# Designing a minibinder against a Dietzia timorensis DUF2267 protein

The target is a DUF2267 domain-containing protein from Dietzia timorensis, possibly just one domain of it. Its site spans two helices and the long loop after them, mixing acidic and hydrophobic side chains.

Target sequence: MALTDTQRGDGVDDFLTQVREKASQLSSNTEAETVTNVVLEVLADAVSVEQMAELLKSVPDLLTPSGKSVAGNPDQIDVQHFLKRVQDESEFTDEGLAEPHARAVLSTVAEWVPGDQLDDTLAQLPKSLRDLFTVNP

Starting binder, 68 residues: SREKELKALFAPVEREAKRTGRSIAAVFLRHMRAMRRDAGAERARAFKEDFIEYVEMREELRKRGLLQ

Modelled complex:
């Protein structure tokens, strides 16, 4: 699983394939990338800038801007607010799909980042959001 | 100096984040993706590496009480 050097950009397709394995409604890597970009942007508002910078060392460089830009407040984000932003900002996240899409992305992030970085990230999040970093609730 | 270079490079990201209320990391992600689209993967990757260095520099300055 970790035999590919994810820092060289080859990991984008691998990452998006893993997202699609968890969210089969996403019919292309372009759709998966769009959803991933939205989820990562909402995550970036939910954690410190320093924590997001650490995560970016392990997550591949994504290609396409996605979703609508909505002015946000980076103060406390609970799971309902998180999922509403994912639904609102993601072109490919129909009603009812925000949680499975967010979970597909965040559990893939959890598999790609070192465990100590994951623990530090989870420590900054409400418990309800931490659950999204697992494949099964 | 490298510090001045990084501050200049990310001043637009900082201004947009302040204007929009978004985290500078969220704004950075949008800028990086636009740069990858417009200027290519290698340049976008270098921009990401610069961002990581910028954030580390700011955290170091904050620990010393020198944040600007």

Every structure and outcome here reflects a model's view of the interface, and none is a laboratory measurement. Each candidate is built from and compared with the reference, the best design so far.

## Edges of binder helices 2 and 3

If you put glutamine in place of Arg33 and asparagine in place of Glu59, predicted binding stays about the same. Gln33 gives up arginine's salt bridge to the target's Glu41 but still packs against Asn37. Asn59 removes a negative charge beside the target's Glu50. The effects may offset each other, or both may be small.

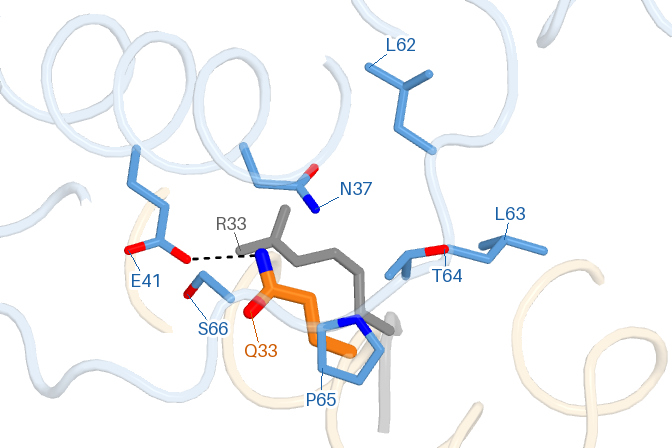
Glutamine in place of Arg33 near the target's Asn37, Glu41 and Pro65, with the old side chain gray, the new one orange and target residues blue. Here and below, any dashes link polar atoms that lie close in one sampled model; the discussion ignores those that don't recur across predictions.

In a word, the prediction for asparagine in place of Ser23 with tryptophan in place of Ala34 is worse, and by a wide margin. Asn23, in the loop before helix 2, keeps serine's hydrogen bonds to the target's Ala44 and Asp45 and adds one to the Val47 backbone. Position 34 makes no steady contact either way, so the contacts leave this drop unexplained.

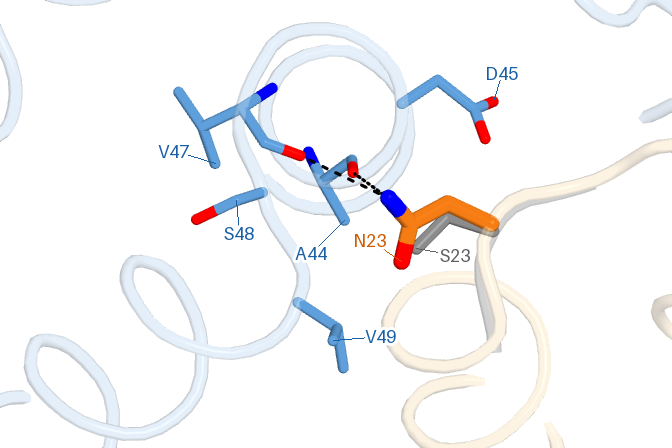
Asparagine in place of Ser23 beside the target's Ala44, Asp45 and Val47.

For methionine in place of Arg36 and alanine in place of Val55, the model gives essentially unaltered binding. Met36 rests on the target's Leu63 just as arginine does, suggesting that this contact needs no charge. Ala55 only grazes the target's Val49, Glu50 and Ala53, where valine packs, while the binder's Phe51 gains contact with Ala53.

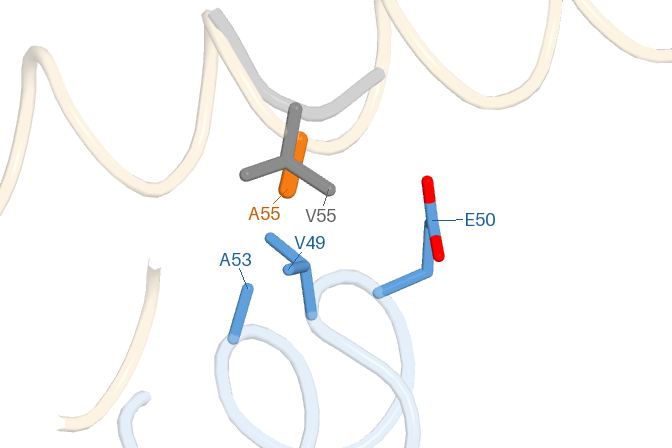
Alanine in place of Val55 opposite the target's Val49, Glu50 and Ala53.

With tryptophan in place of Arg45 and asparagine in place of Glu59, predicted binding heads sharply downward. The model cannot place this binder reliably. Asn59 has already appeared in a neutral candidate, so suspicion falls on Trp45, a bulky, uncharged ring where arginine lightly touches the target's acidic Asp61.

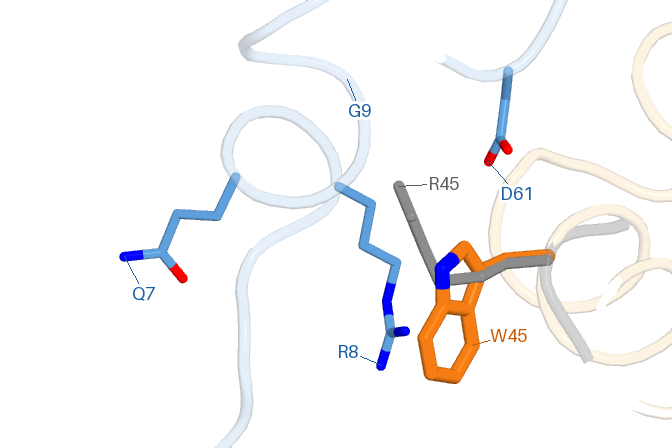
Tryptophan in place of Arg45, with the target's Gln7, Arg8, Gly9 and Asp61.

## Around the target's Glu41 and Val49

Carrying proline in place of Arg30, the modelled complex appears far less stable than the reference. Arg30, in helix 2, forms a salt bridge with the target's Glu41 and a hydrogen bond to the Lys68 backbone. Proline still touches Glu41 but makes neither bond, and the binder's Arg33 stops packing on Glu41. Proline also lacks the backbone NH a helix needs, which may add to the cost.

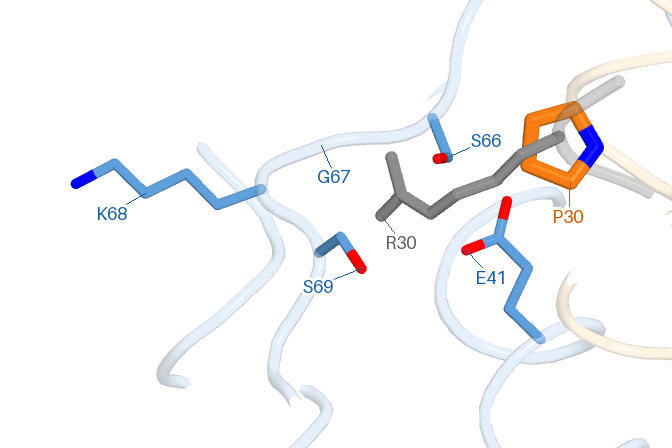
Proline in place of Arg30 near the target's Glu41 and residues Ser66 to Ser69.

With valine in place of Thr20 and alanine in place of Val55, binding would be expected to improve. Val20, in helix 1, merely brushes the target's loop around Gly72, much as threonine does. Ala55 again loosens its contacts, while the binder's Phe51 picks up the target's Ala53 and its Lys48 packs on Leu56. Those gains also occur in the neutral Ala55 candidate, so they do not fully explain the improvement. Both swaps enter the reference.

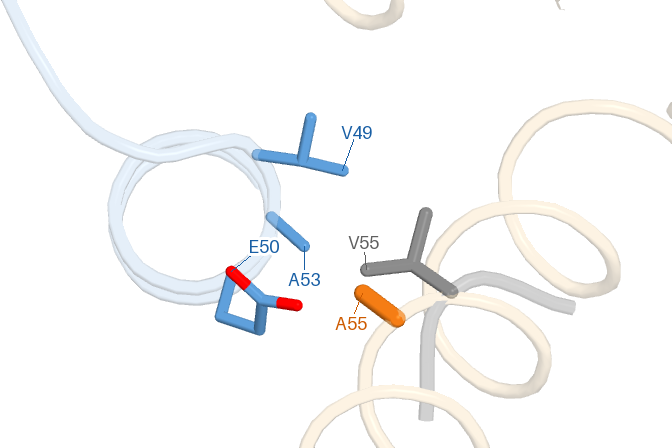
Alanine in place of Val55, shown with the target's Val49, Glu50 and Ala53.

If you put aspartate in place of Arg30 and lysine in place of Glu59, predicted binding drops steeply. Asp30 turns the salt bridge with the target's Glu41 into a meeting of negative charges. Lys59 removes such a pairing at the target's Glu50, though it hardly reaches that residue. Position 30 is the likelier cause.

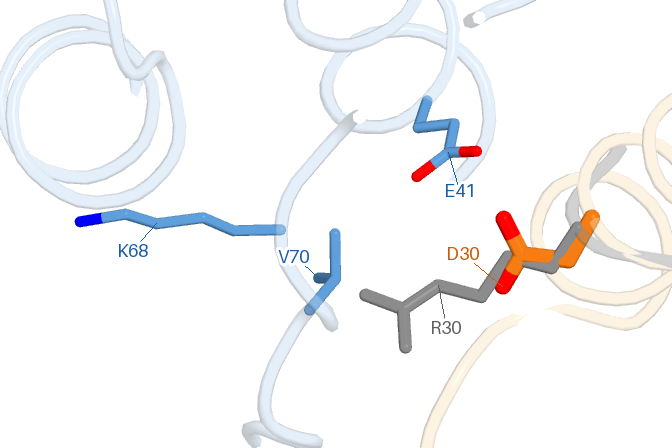
Aspartate in place of Arg30 near the target's Glu41, Lys68 and Val70.

## Positions across the binder's three helices

The one-word forecast for phenylalanine in place of His31 is neutral. Neither ring makes steady contact with the target from this helix 2 position, so the added hydrophobicity probably has nothing to act on.

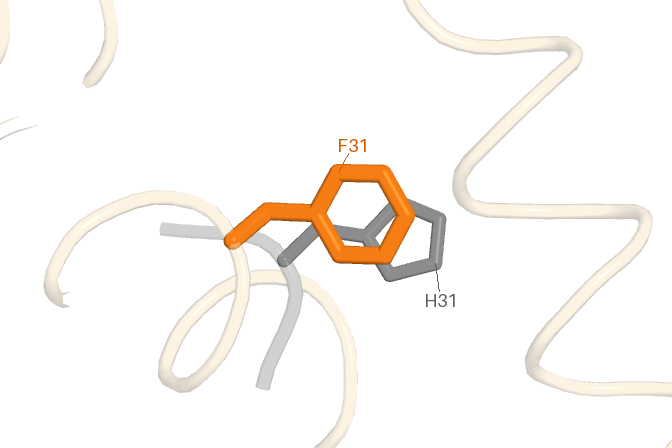
Phenylalanine in place of His31, with no target residue close enough to draw.

For glutamate in place of Lys18 and glycine in place of the binder's Ala44, the model gives impaired binding. Neither position touches the target steadily, yet the binder's Arg45 loses a salt bridge to the target's Asp61, and its Lys48 stops packing on Leu56. Glycine may loosen helix 3, which carries both residues, though the charge reversal in helix 1 could also contribute.

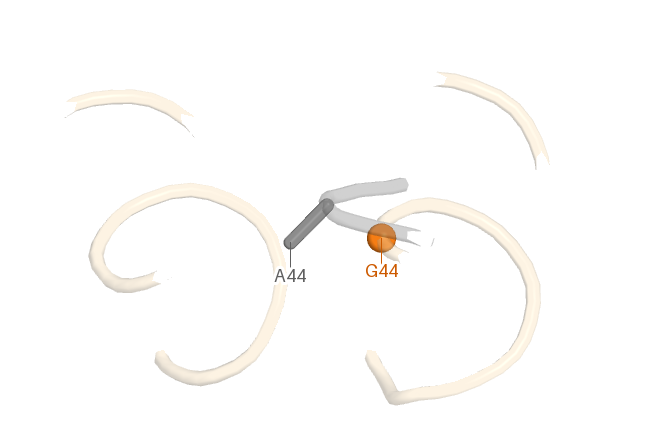
Glycine in place of the binder's Ala44, with no target residue close enough to draw.

With tyrosine in place of Arg58, predicted binding moves in neither direction. This helix 3 position trades a salt bridge with the target's Glu50 for packing against Val49, apparently a roughly even exchange.

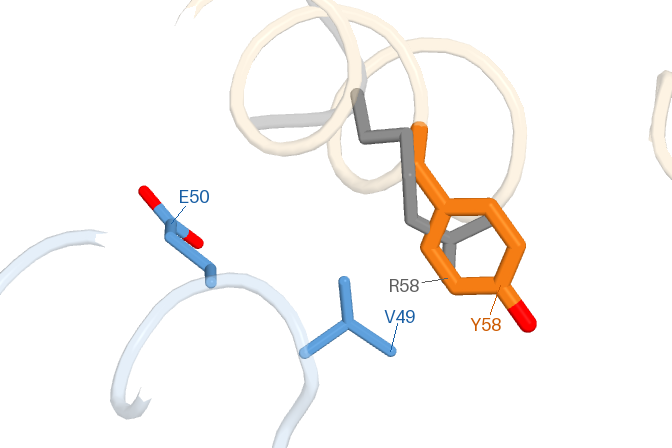
Tyrosine in place of Arg58 beside the target's Val49 and Glu50.

## Binder helix 2 and the loop before it

Carrying leucine in place of Ser23 and lysine in place of Arg30, the modelled complex looks much less stable than the reference. No trustworthy pose emerges. Leucine lacks the hydroxyl with which serine can hydrogen-bond to the target's Asp45. Lysine keeps the positive charge that suits Glu41, but is shorter than arginine and offers fewer hydrogen bonds. Either swap could be responsible.

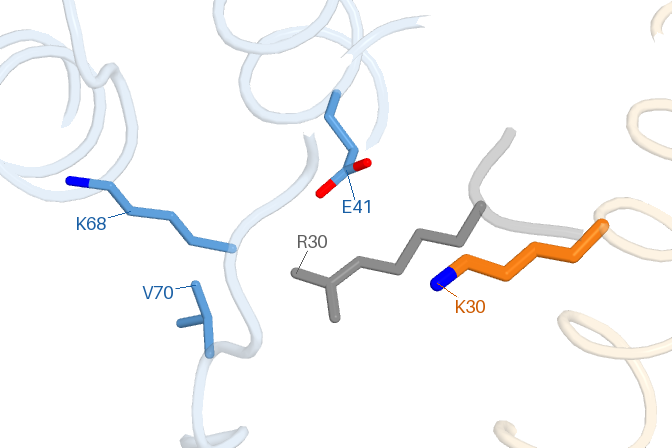
Lysine in place of Arg30, laid onto the earlier design's pose near the target's Glu41, Lys68 and Val70.

With valine in place of Leu29 and lysine in place of Arg36, binding would be expected to suffer badly. The binder's placement is again uncertain. In the reference, Leu29 packs on the target's Leu56, and Arg36 on Leu63. Position 36 has already accepted methionine, so the likelier problem is valine, which has less reach than leucine and sits less comfortably in a helix.

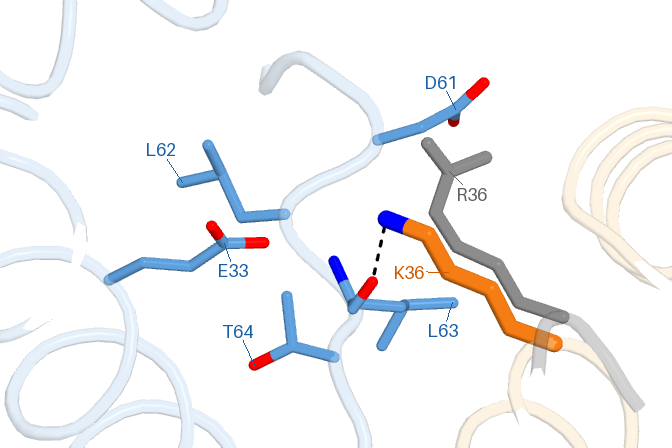
Lysine in place of Arg36, with the target's Glu33 and residues Asp61 to Thr64.

## Facing the target's Glu50 and long loop

If you put lysine in place of Arg62, predicted binding goes up. Arginine makes no steady contact from this far end of helix 3, whereas lysine packs against the target's Glu50 and forms a salt bridge with it. The binder's Arg30 and Arg33 also gain hydrogen bonds, to the target's Gly67 backbone and Asn37 respectively. Since the charge is unchanged, side-chain fit probably makes the difference. Lys62 joins the reference.

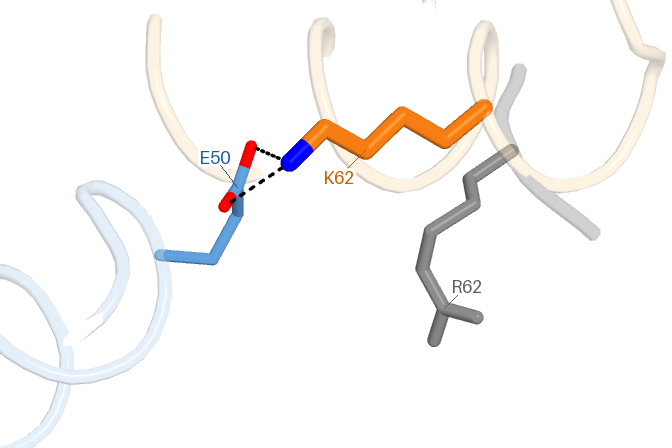
Lysine in place of Arg62 beside the target's Glu50.

In a word, the prediction for alanine in place of Arg36 with lysine in place of Glu59 is better. Even the small Ala36 keeps contact with the target's Leu63. Lys59 packs on the target's Glu50, as the binder's Arg58 now does too. Turning an acid into a base beside Glu50 plausibly helps, but neither swap is tested alone. Both are carried forward.

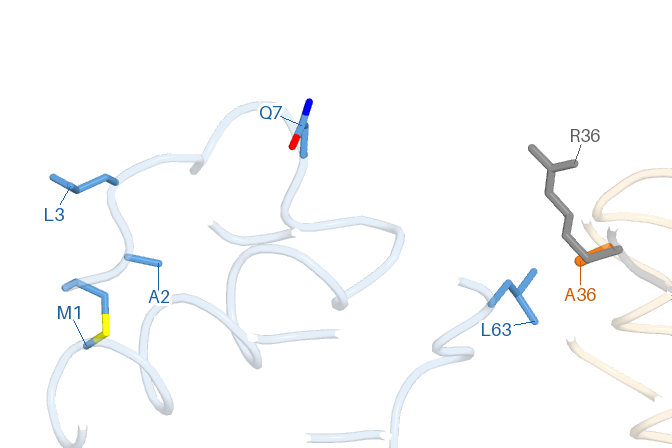
Alanine in place of Arg36, with the target's Leu63 and N-terminal residues.

For glutamine in place of Arg33, this time alone, the model gives about the same binding. The salt bridge to the target's Glu41 and hydrogen bonds to Asn37 and Leu62 disappear. Glutamine instead hydrogen-bonds to Glu41 and Ser66 while still packing on Thr64 and Pro65, which seems to compensate.

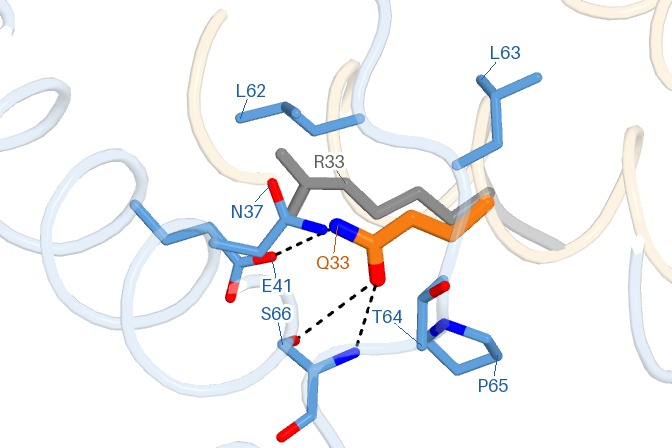
Glutamine in place of Arg33 among the target's Asn37, Glu41 and residues Leu62 to Ser66.

With tyrosine in place of Lys48 and aspartate in place of Tyr54, predicted binding turns strongly downward. The model finds no dependable arrangement. In the reference, Lys48 forms a salt bridge with the target's Asp61 and a hydrogen bond to the Leu56 backbone, and tyrosine cannot supply that charge. Tyr54 only skims the target's Val49, but aspartate there could destabilize helix 3. Their effects cannot be separated.

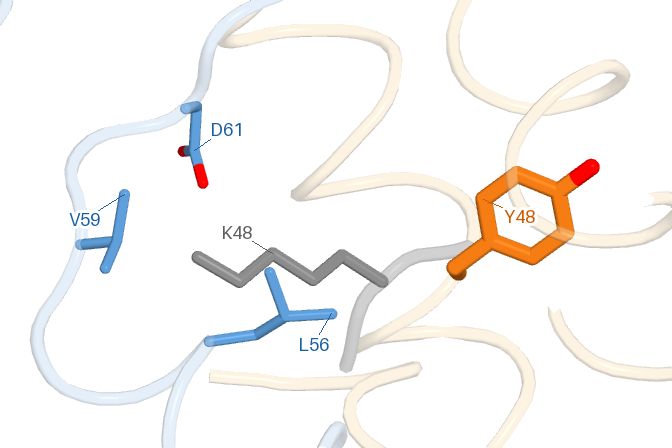
Tyrosine in place of Lys48, laid onto the earlier design's pose near the target's Leu56, Val59 and Asp61.

## The whole interface

The best design carries Val20, Ala36, Ala55, Lys59 and Lys62. It is predicted to bind far better than the start, with a confidently modelled interface.

Final sequence: SREKELKALFAPVEREAKRVGRSIAAVFLRHMRAMARDAGAERARAFKEDFIEYAEMRKELKKRGLLQ

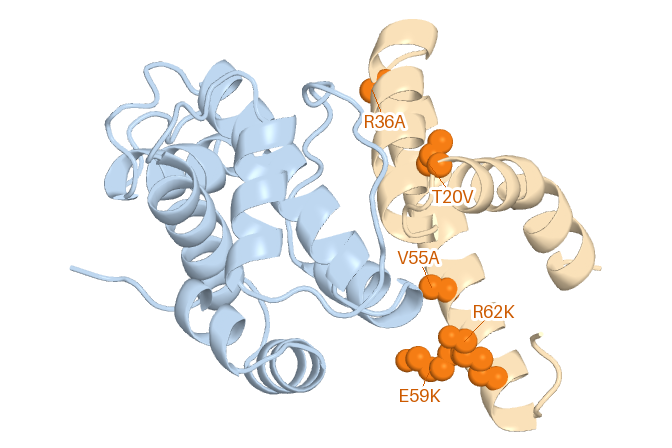
The final complex, with the target pale blue, the binder pale orange and side chains that differ from the start as orange spheres.

The predictions favor a hydrophobic center ringed by positive charge. The binder's Ile24, Ala25, Phe28, Leu29 and Phe51 cover the target's Val49, Met52, Ala53 and Leu56. Around them, the binder's Arg22 pairs with the target's Asp45, Arg30 with Glu41, and Arg45 and Lys48 with Asp61. Its Arg58, Lys59 and Lys62 gather at the target's Glu50.

Arg30 has the firmest support, since every candidate replacing it fares far worse. Ser23, Leu29, Arg45 and Lys48 also look worth keeping, although that evidence comes from paired swaps. There is more freedom at binder position 33 (arginine or glutamine), position 58 (arginine or tyrosine), and positions 36 and 55, where alanine suffices. The predictions argue against acids facing the target's Glu41 and proline in helix 2, and more tentatively against glycine in helix 3 or aromatic rings replacing the bases beside the target's Asp61.